This site asks a small protein to deal with several kinds of chemistry at once. The target, a rhodanese domain-containing protein from Galdieria, presents an acidic helical patch with an exposed leucine, next to a loop that offers backbone hydrogen bonds and nearby positive charges. Polar groups must give up water to meet a binder, so they need suitable partners in return.

Target sequence: MSSLPLFSIKPDKLVESLRQGELRSGKLVVVDVRDDDRSLGSIVGSYWLPSDEFIKDVRTSVNHLLEVHPKAKKFVFHCQLSKVRGPRCANMFREEVAMNHQSRAQDMEVYLLEGGFQAFSHKYCRDRELVNGT

Starting binder, a 70-residue minibinder: NEKRLRRKFIQFLKTEGGQEARKKFSEGKEPKNEEEYRSRVKELLGIFLKDKEEQERFADFAIDIFYRDS

Here is the predicted structure of the unmutated complex.
């Protein structure tokens, strides 16, 4: 079985999912792979998984992420710009899930948030139900 | 000490001056390359910071986070 595809998702589309309660219900997870730049603000309810921690042990990190989010089918990865850290982590996640979590992989969609936190917060930072700490 | 200086940079960005610098940067033309990015960052940092060495280090951190996304 080849790797899952990596989709792209725009801020507006993610917000639709968030407002429909997909994150609150546990069906969607937003994975923020930033490091200390997360303190400049974050998407409400996002799961913080710094990329340097993720990369050190991808298998353990993916096992834990899936265990904590047993109902999750949509995984949205992002970093500050979604240029380096986000795509790298999303690709490692897709490969690990396809290889070692095949039953979960069948129903799963993996996304990269276009423009990262910067693009998201540019449009939505004034909505405190969507963005923390800006 | 590099970790401490990076934390200082992050804290600066949370101040009124840092927030204004980020706003002014976003209102300008998008830099075409890393050198142009660095020049604009240093120009904006110079408005709020006196120490040239600090400006250089903060520009390095800004590039790492907001240009290279590394």
């Amino acid at each position: 079985m080849s790797s899952l595809p990596l989709f792209s998702i725009k801020p507006d589309k993610l917000v639709e999912s968030l407002r429909q309660g997909e994150l609150r219900s546990g069906k969607l997870v937003v994975v923020d792979v930033r490091d200390d730049d997360r303190s400049l603000g974050s998407i409400v309810g996002s799961y913080w998984l710094p990329s340097d921690e993720f990369i050190k042990d991808v298998r353990t990190s993916v096992n834990h992420l899936l265990e904590v989010h047993p109902k999750a089918k949509k995984f949205v990865f992002h970093c500050q710009l979604s240029k380096v850290r986000g795509p790298r982590c999303a690709n490692m996640f897709r490969e690990e899930v396809a290889m070692n979590h095949q039953s979960r992989a069948q129903d799963m969609e993996v996304y990269l948030l276009e423009g990262g936190f910067q693009a998201f917060s540019h449009k939505y930072c004034r909505d405190r139900e969507l963005v923390n700490g800006t | 000490n590099e970790k401490r200086l990076r934390r200082k940079f992050i804290q600066f960005l949370k101040t009124e001056g840092g927030q204004e610098a980020r706003k002014k940067f976003s209102e300008g033309k998008e830099p075409k390359n890393e050198e142009e990015y660095r020049s604009r960052v240093k120009e904006l940092l110079g408005i709020f910071l006196k120490d040239k060495e600090e400006q250089e280090r903060f520009a390095d951190f800004a590039i790492d986070i907001f240009y290279r996304d590394s």

All structures and binding effects described here come from computational prediction, with no laboratory test behind them.

Initially, the binder's helix 1 lays R6, I10, L13 and K14 along target D35, D36, S39 and L40. On its helix 4, I65 meets target D37, F66 meets target L40 and Q80, and D69 sits in the target's C79–R85 loop. Each mutant carries replacements in the binder and is compared with the working design, the best so far. Replacements are dropped unless stated otherwise.

## Mutant 1

Do L13I, K14A and F66S hurt the binder's predicted binding?

Result: Yes, badly. Binder L13, K14 and F66 all rest against target L40, and the mutant has no reliable docked position. Alanine and serine remove much of that nonpolar cover, while isoleucine reshapes it. Poorer burial of the leucine is a plausible cause, though no replacement is tested alone.

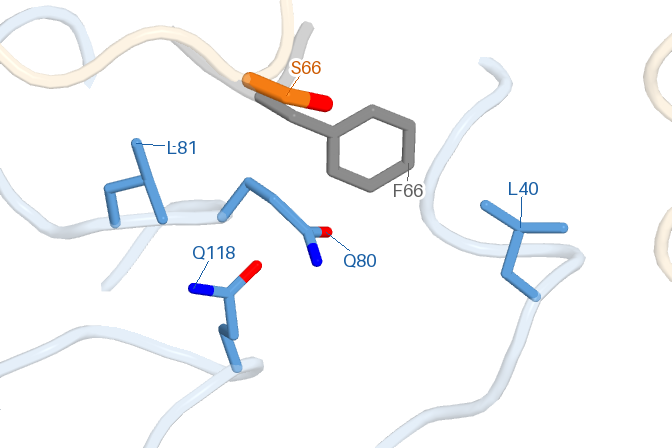
F66S near target L40 and Q80, overlaid on the earlier design's pose, with the old side chain gray, the new one orange and target residues blue. In every panel, a dashed line is a polar contact in that particular model; the text goes by what most predictions agree on, which may be fewer bonds.

## Mutant 2

If we swap in R22N, I65R and D69Y, does the modelled binder hold on any differently?

Result: Yes, it loses much of its predicted hold. Binder D69 hydrogen-bonds to the target backbone from Q80 to V84 and forms a salt bridge with target R85. Bulky, neutral tyrosine is unlikely to reproduce this. The other replacements alter packing on target D37 and a faint touch on L40, and no convincing complex emerges.

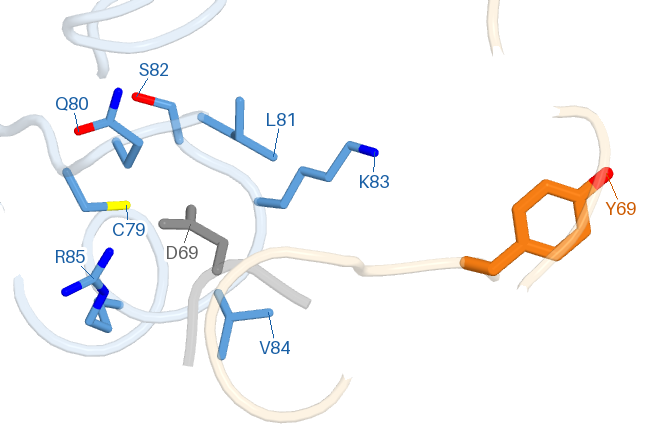
D69Y at the target's C79–R85 loop, overlaid on the earlier pose.

## Mutant 3

Do Q11K and R22M leave the predicted affinity intact?

Result: No, it drops sharply. Binder Q11, on helix 1, has no lasting target contact, and R22, on helix 2, only grazes target L40. These contacts do not explain why the model can no longer place the binder.

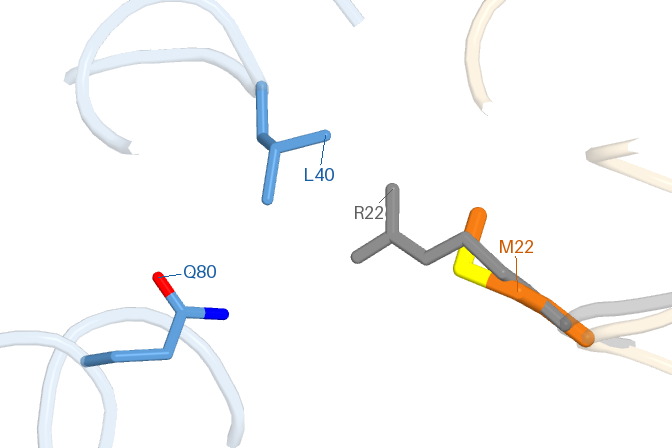
R22M with target L40 and Q80.

## Mutant 4

Are R68E and S70E expected to hurt binding?

Result: Yes, severely. Binder R68 and S70 flank D69, brushing target V84 and R85 respectively. Glutamates might seem to suit a loop bearing lysine and arginine, yet docking becomes uncertain. The added negative charge may be unwelcome so near binder D69 and the target's aspartates.

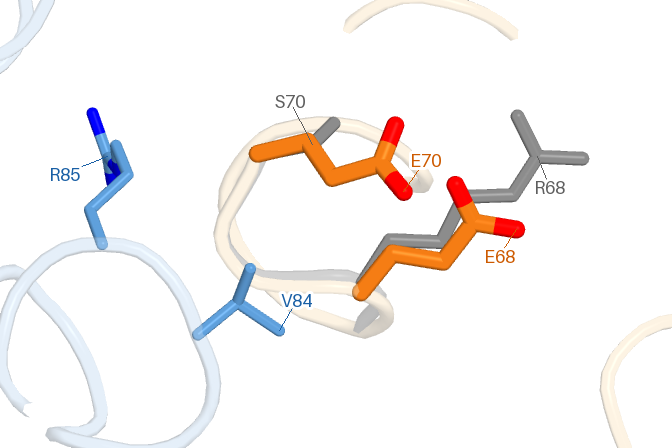
S70E and R68E beside target V84 and R85.

## Mutant 5

With E35A and D69G swapped in, does the predicted grip change?

Result: Yes, it weakens, and no dependable pose remains. Binder E35, on helix 3, makes no regular contact, so suspicion falls on D69G. Glycine removes the carboxylate that engages the target loop, and it also tends to loosen a helix.

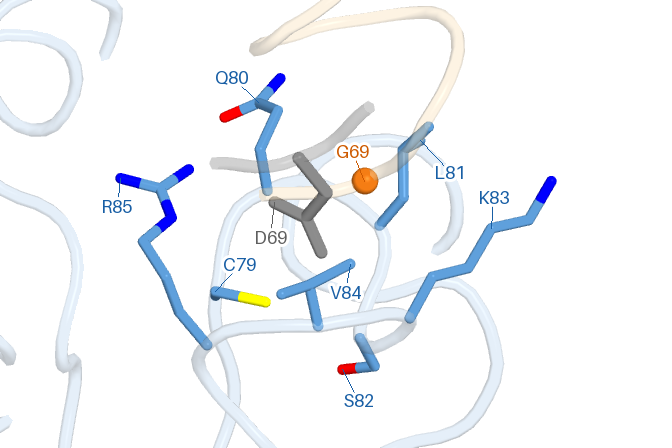
D69G at the target loop from C79 to R85.

## Mutant 6

Do A21V, Y37F and E54L leave the computed affinity where it is?

Result: No, it increases. These binder positions, on helices 2, 3 and 4, have no consistent target contact before or after. All become more hydrophobic, which might steady the binder's fold, but the contacts do not explain the gain. All three are carried into the working design, where binder F66 now packs on target Q80 alone and I10 on L40 alone.

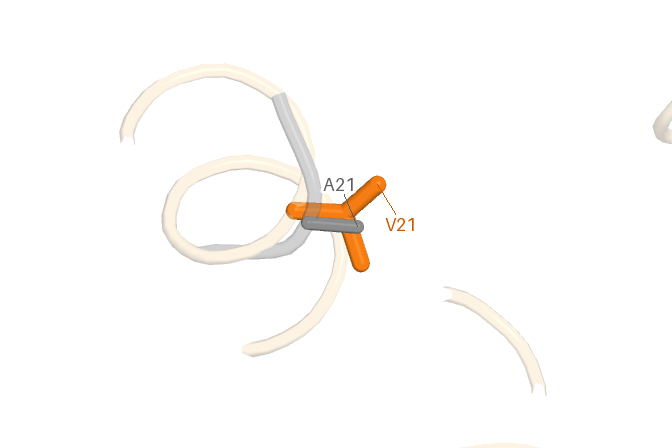
A21V, with no target residue near enough to be drawn.

## Mutant 7

Do I10L, R22Q and I65Q hurt binding in the model?

Result: Yes, greatly. Binder I10 and R22 lie by target L40, and I65 packs against target D37. Glutamine at 65 puts a flexible polar group in place of a compact nonpolar one, which may spoil that fit. Without a trustworthy pose, the blame cannot be divided.

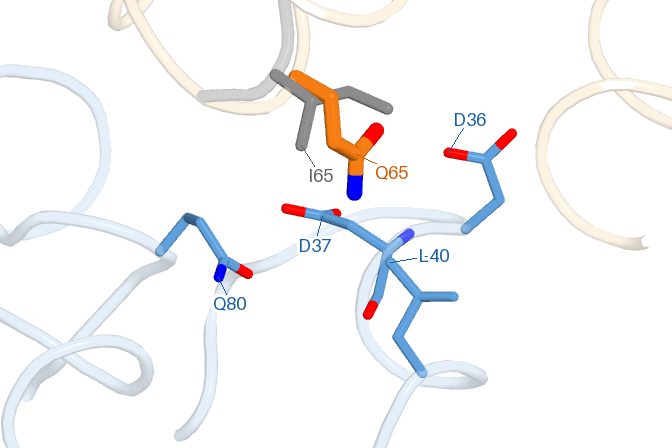
I65Q near target D36, D37, L40 and Q80, overlaid on the earlier pose.

## Mutant 8

If we swap in L13M and I65P, is the binder predicted to hold on differently?

Result: Yes, far more weakly, with no settled placement. Methionine keeps a nonpolar side chain where binder L13 meets target L40. Proline is the harsher change: lacking a backbone NH, it probably distorts helix 4 where I65 meets target D37, a turn before binder D69.

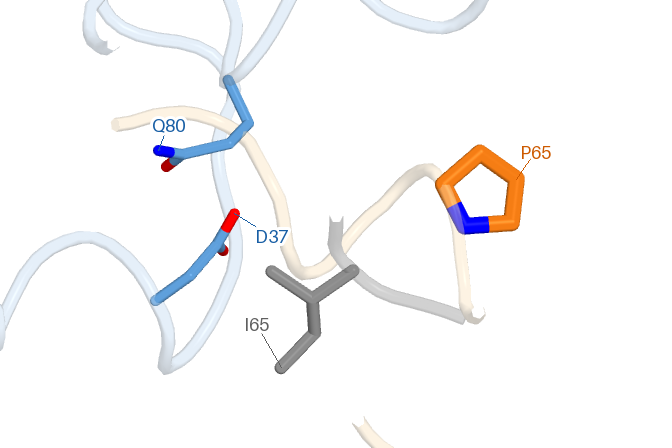
I65P near target D37 and Q80, overlaid on the earlier pose.

## Mutant 9

Does the predicted affinity survive I10L, K14Q and R22N intact?

Result: No, it drops, although the binder still docks. Binder L10 keeps the contact with target L40 and adds D36. Q14 trades lysine's packing on target S39 and L40 for a hydrogen bond to the S39 backbone, while N22 loses its light touch on L40. The new contacts may not repay the lost cover on that leucine. Still, I10L and R22N are evidently compatible with docking, which points toward their companion replacements in mutants 7 and 2.

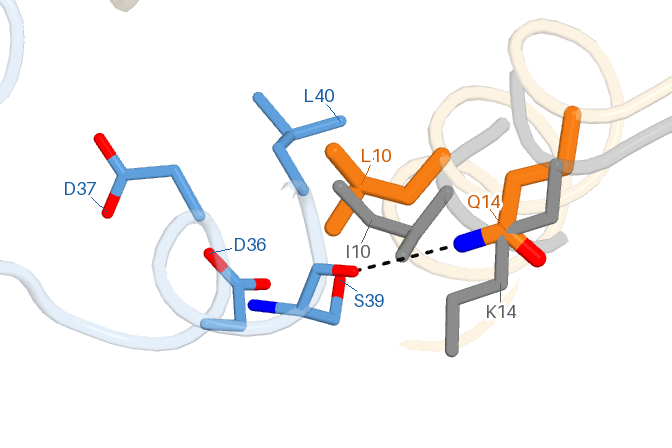
I10L and K14Q against target D36, D37, S39 and L40.

## Mutant 10

Do R22K, F66H and D69E hurt the computed binding?

Result: Yes, heavily, and the pose becomes unreliable. Binder positions 22 and 69 keep their charges, but glutamate reaches one carbon farther than aspartate and may misalign with the target loop's backbone. Histidine also makes the ring facing target Q80 smaller and more polar.

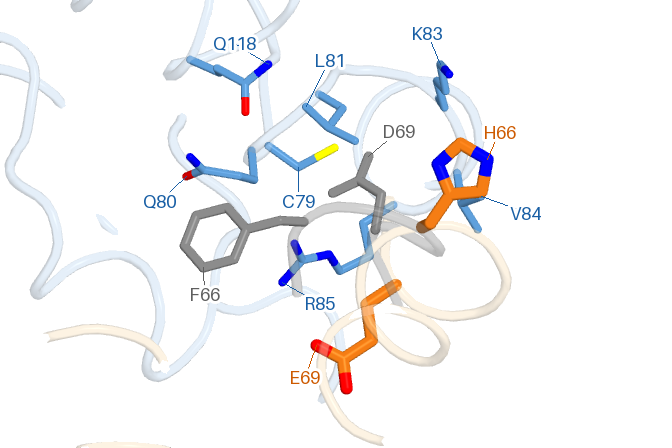
D69E and F66H by the target's C79–R85 loop and Q118.

## Mutant 11

Does swapping in L13H, Y67D and D69A change the modelled hold?

Result: Yes, much of it is lost. Histidine brings polarity to target L40, aspartate replaces a ring that skims target L81 and K83, and alanine removes the carboxylate from the loop. The new aspartate at binder position 67 does not rescue docking.

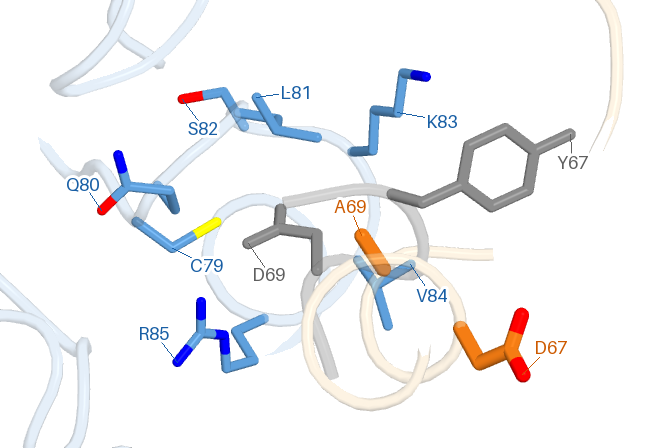
D69A and Y67D at the target's C79–R85 loop, overlaid on the earlier pose.

## Mutant 12

Do R6Q, R22K and F66Q preserve the predicted affinity?

Result: No, it falls steeply. Neutral glutamine cannot keep binder R6's salt bridge to target D36, nor offer F66's flat ring to target Q80. No credible pose appears even with binder D69 present, suggesting that the loop contact is insufficient by itself.

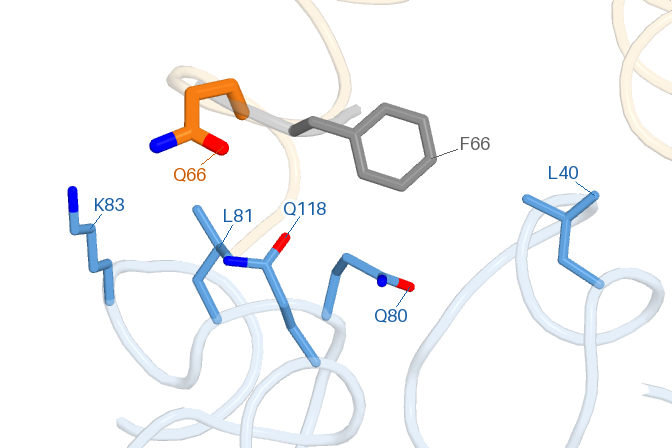
F66Q near target L40, Q80 and L81, overlaid on the earlier pose.

## Mutant 13

Are T15E and D69L predicted to hurt binding?

Result: Yes, by a wide margin, leaving the placement uncertain. Binder T15 sits in a loop without stable target contact, making D69L the likelier cause. Leucine branches like aspartate but accepts no hydrogen bonds through its side chain, so it would leave the target's backbone NH groups without a partner.

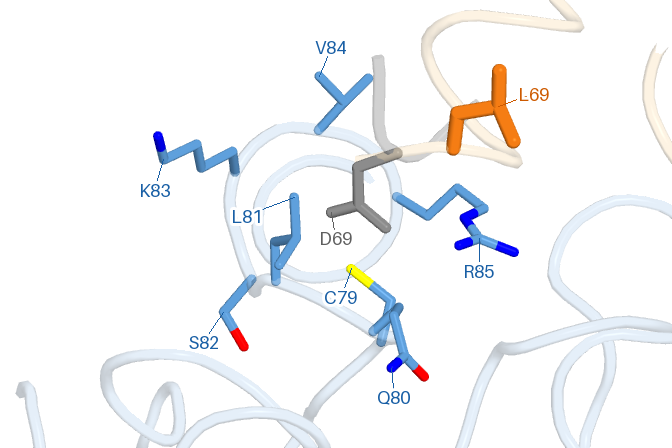
D69L at the target loop from C79 to R85.

## Mutant 14

If we swap in K14R and R68A, does the computed grip differ?

Result: Yes, it is far weaker, with no clear docking. Binder K14 packs on target S39 and L40, and arginine keeps its charge with a broader tip that may fit poorly. Binder R68 hardly reaches target V84, but its charge or helix contacts could matter. Either replacement may be responsible.

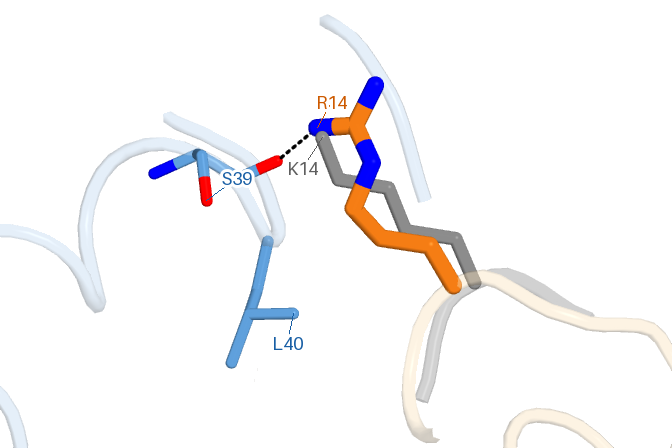
K14R beside target S39 and L40.

## Mutant 15

Is the expected affinity intact after L13I, K14D and F66W?

Result: No, it plunges, and the model finds no firm pose. Isoleucine reshapes the contact with target L40, while aspartate removes lysine's long carbon chain and brings negative charge toward an acidic helix. Tryptophan may crowd target Q80. Both shape and charge could contribute.

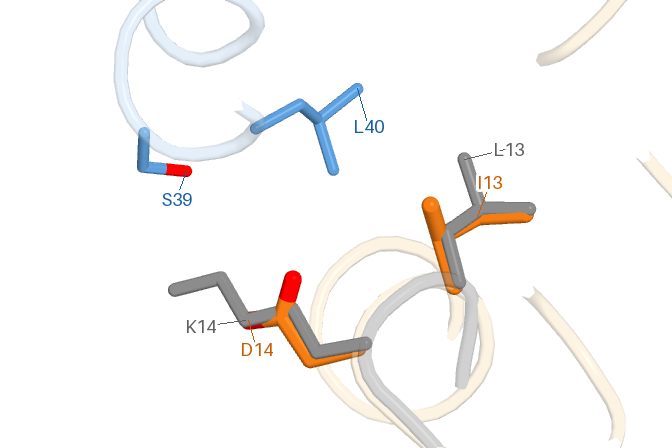
K14D and L13I by target S39 and L40, overlaid on the earlier pose.

## Mutant 16

Do D69Q and S70W hurt the modelled binding?

Result: Yes, markedly. Glutamine can hydrogen-bond, but it is longer than binder D69 and has no charge for target R85. Tryptophan adds considerable bulk at the binder's tip, where serine just touches that arginine. Either could account for the unresolved docking.

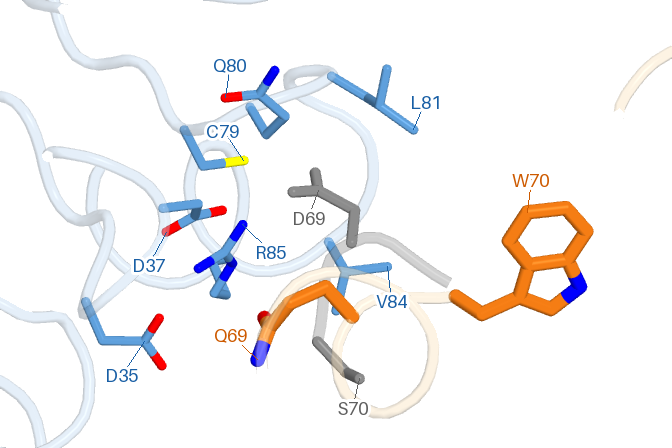
D69Q and S70W near target D35, D37 and the C79–R85 loop.

## Mutant 17

With L13R, F66L and D69E swapped in, does the predicted hold change?

Result: Yes, it is much poorer, again without a believable pose. Arginine puts a charge against target L40, and leucine removes the ring from target Q80. Glutamate at binder position 69 fares as badly as in mutant 10, consistent with a need for aspartate's length, though position 66 changes both times.

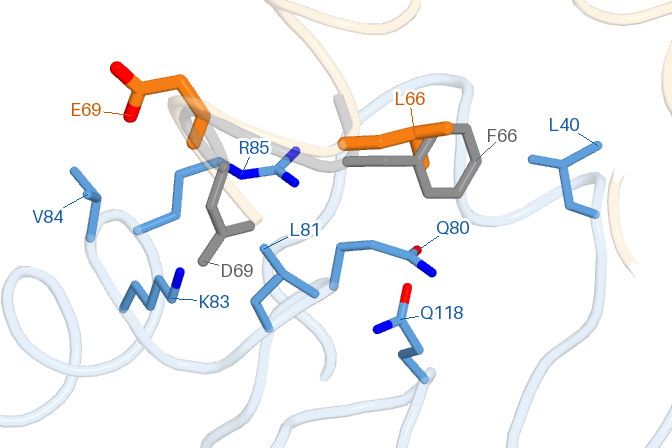
D69E and F66L near target L40, Q80 and R85, overlaid on the earlier pose.

## Mutant 18

Do V41A and S70A leave the predicted affinity as it stands?

Result: No, it rises greatly. Binder position 41, on helix 3, has no persistent target contact either way. Where S70 grazes target R85, A70 packs on target L81 and K83, suggesting that a small nonpolar tip suits this loop.

Other contacts shift too. Binder E30 gains a salt bridge to target K83, and K14 exchanges packing on target S39 for hydrogen bonds to the S39 and G133 backbones. Binder D69 loses its packing on target C79 and its bond to the Q80 backbone. Neither replacement can claim sole credit, and both are carried forward.

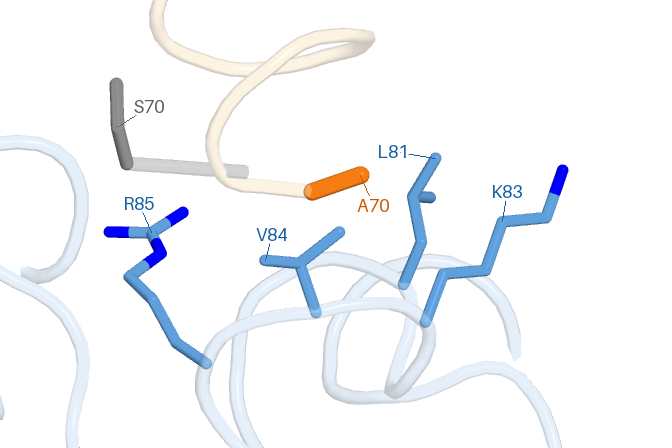
S70A by target L81, K83, V84 and R85, with the old binder overlaid on the new pose.

## The resulting design

Mutant 18 is the best overall, combining A21V, Y37F, E54L, V41A and S70A. It is predicted to bind far better than the start, with a confidently modelled interface.

Final sequence: NEKRLRRKFIQFLKTEGGQEVRKKFSEGKEPKNEEEFRSRAKELLGIFLKDKELQERFADFAIDIFYRDA

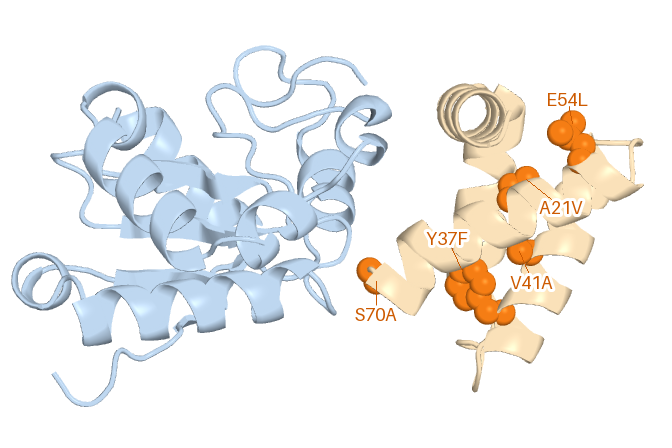
The final complex, with the target pale blue, the binder pale orange and side chains that differ from the start as orange spheres.

## What the target wants

Along the target's acidic helix, the predictions favor binder R6 as a positive partner for D36, and nonpolar I10 and L13 against L40. Binder K14 supplies both a carbon chain for that leucine and hydrogen bonds to target S39 and G133. On helix 4, they favor nonpolar I65 against target D37 and aromatic F66 against Q80.

At the target loop, they favor aspartate at binder position 69, since every mutant replacing it does worse. Its exact role is less certain: in the final model it packs on target R85 and bonds to it through its backbone, but also lies near the like charge of target D35. Small, nonpolar A70 suits target L81 and K83, while binder E30 pairs with target K83 and R22 hydrogen-bonds to target Q118.

The predictions argue against stripping cover from target L40, putting proline in helix 4, or adding acid or bulk around binder D69. Because replacements always come in groups, these preferences remain inferences. Positions away from the interface also deserve attention, as four of the five retained replacements make no lasting contact with the target.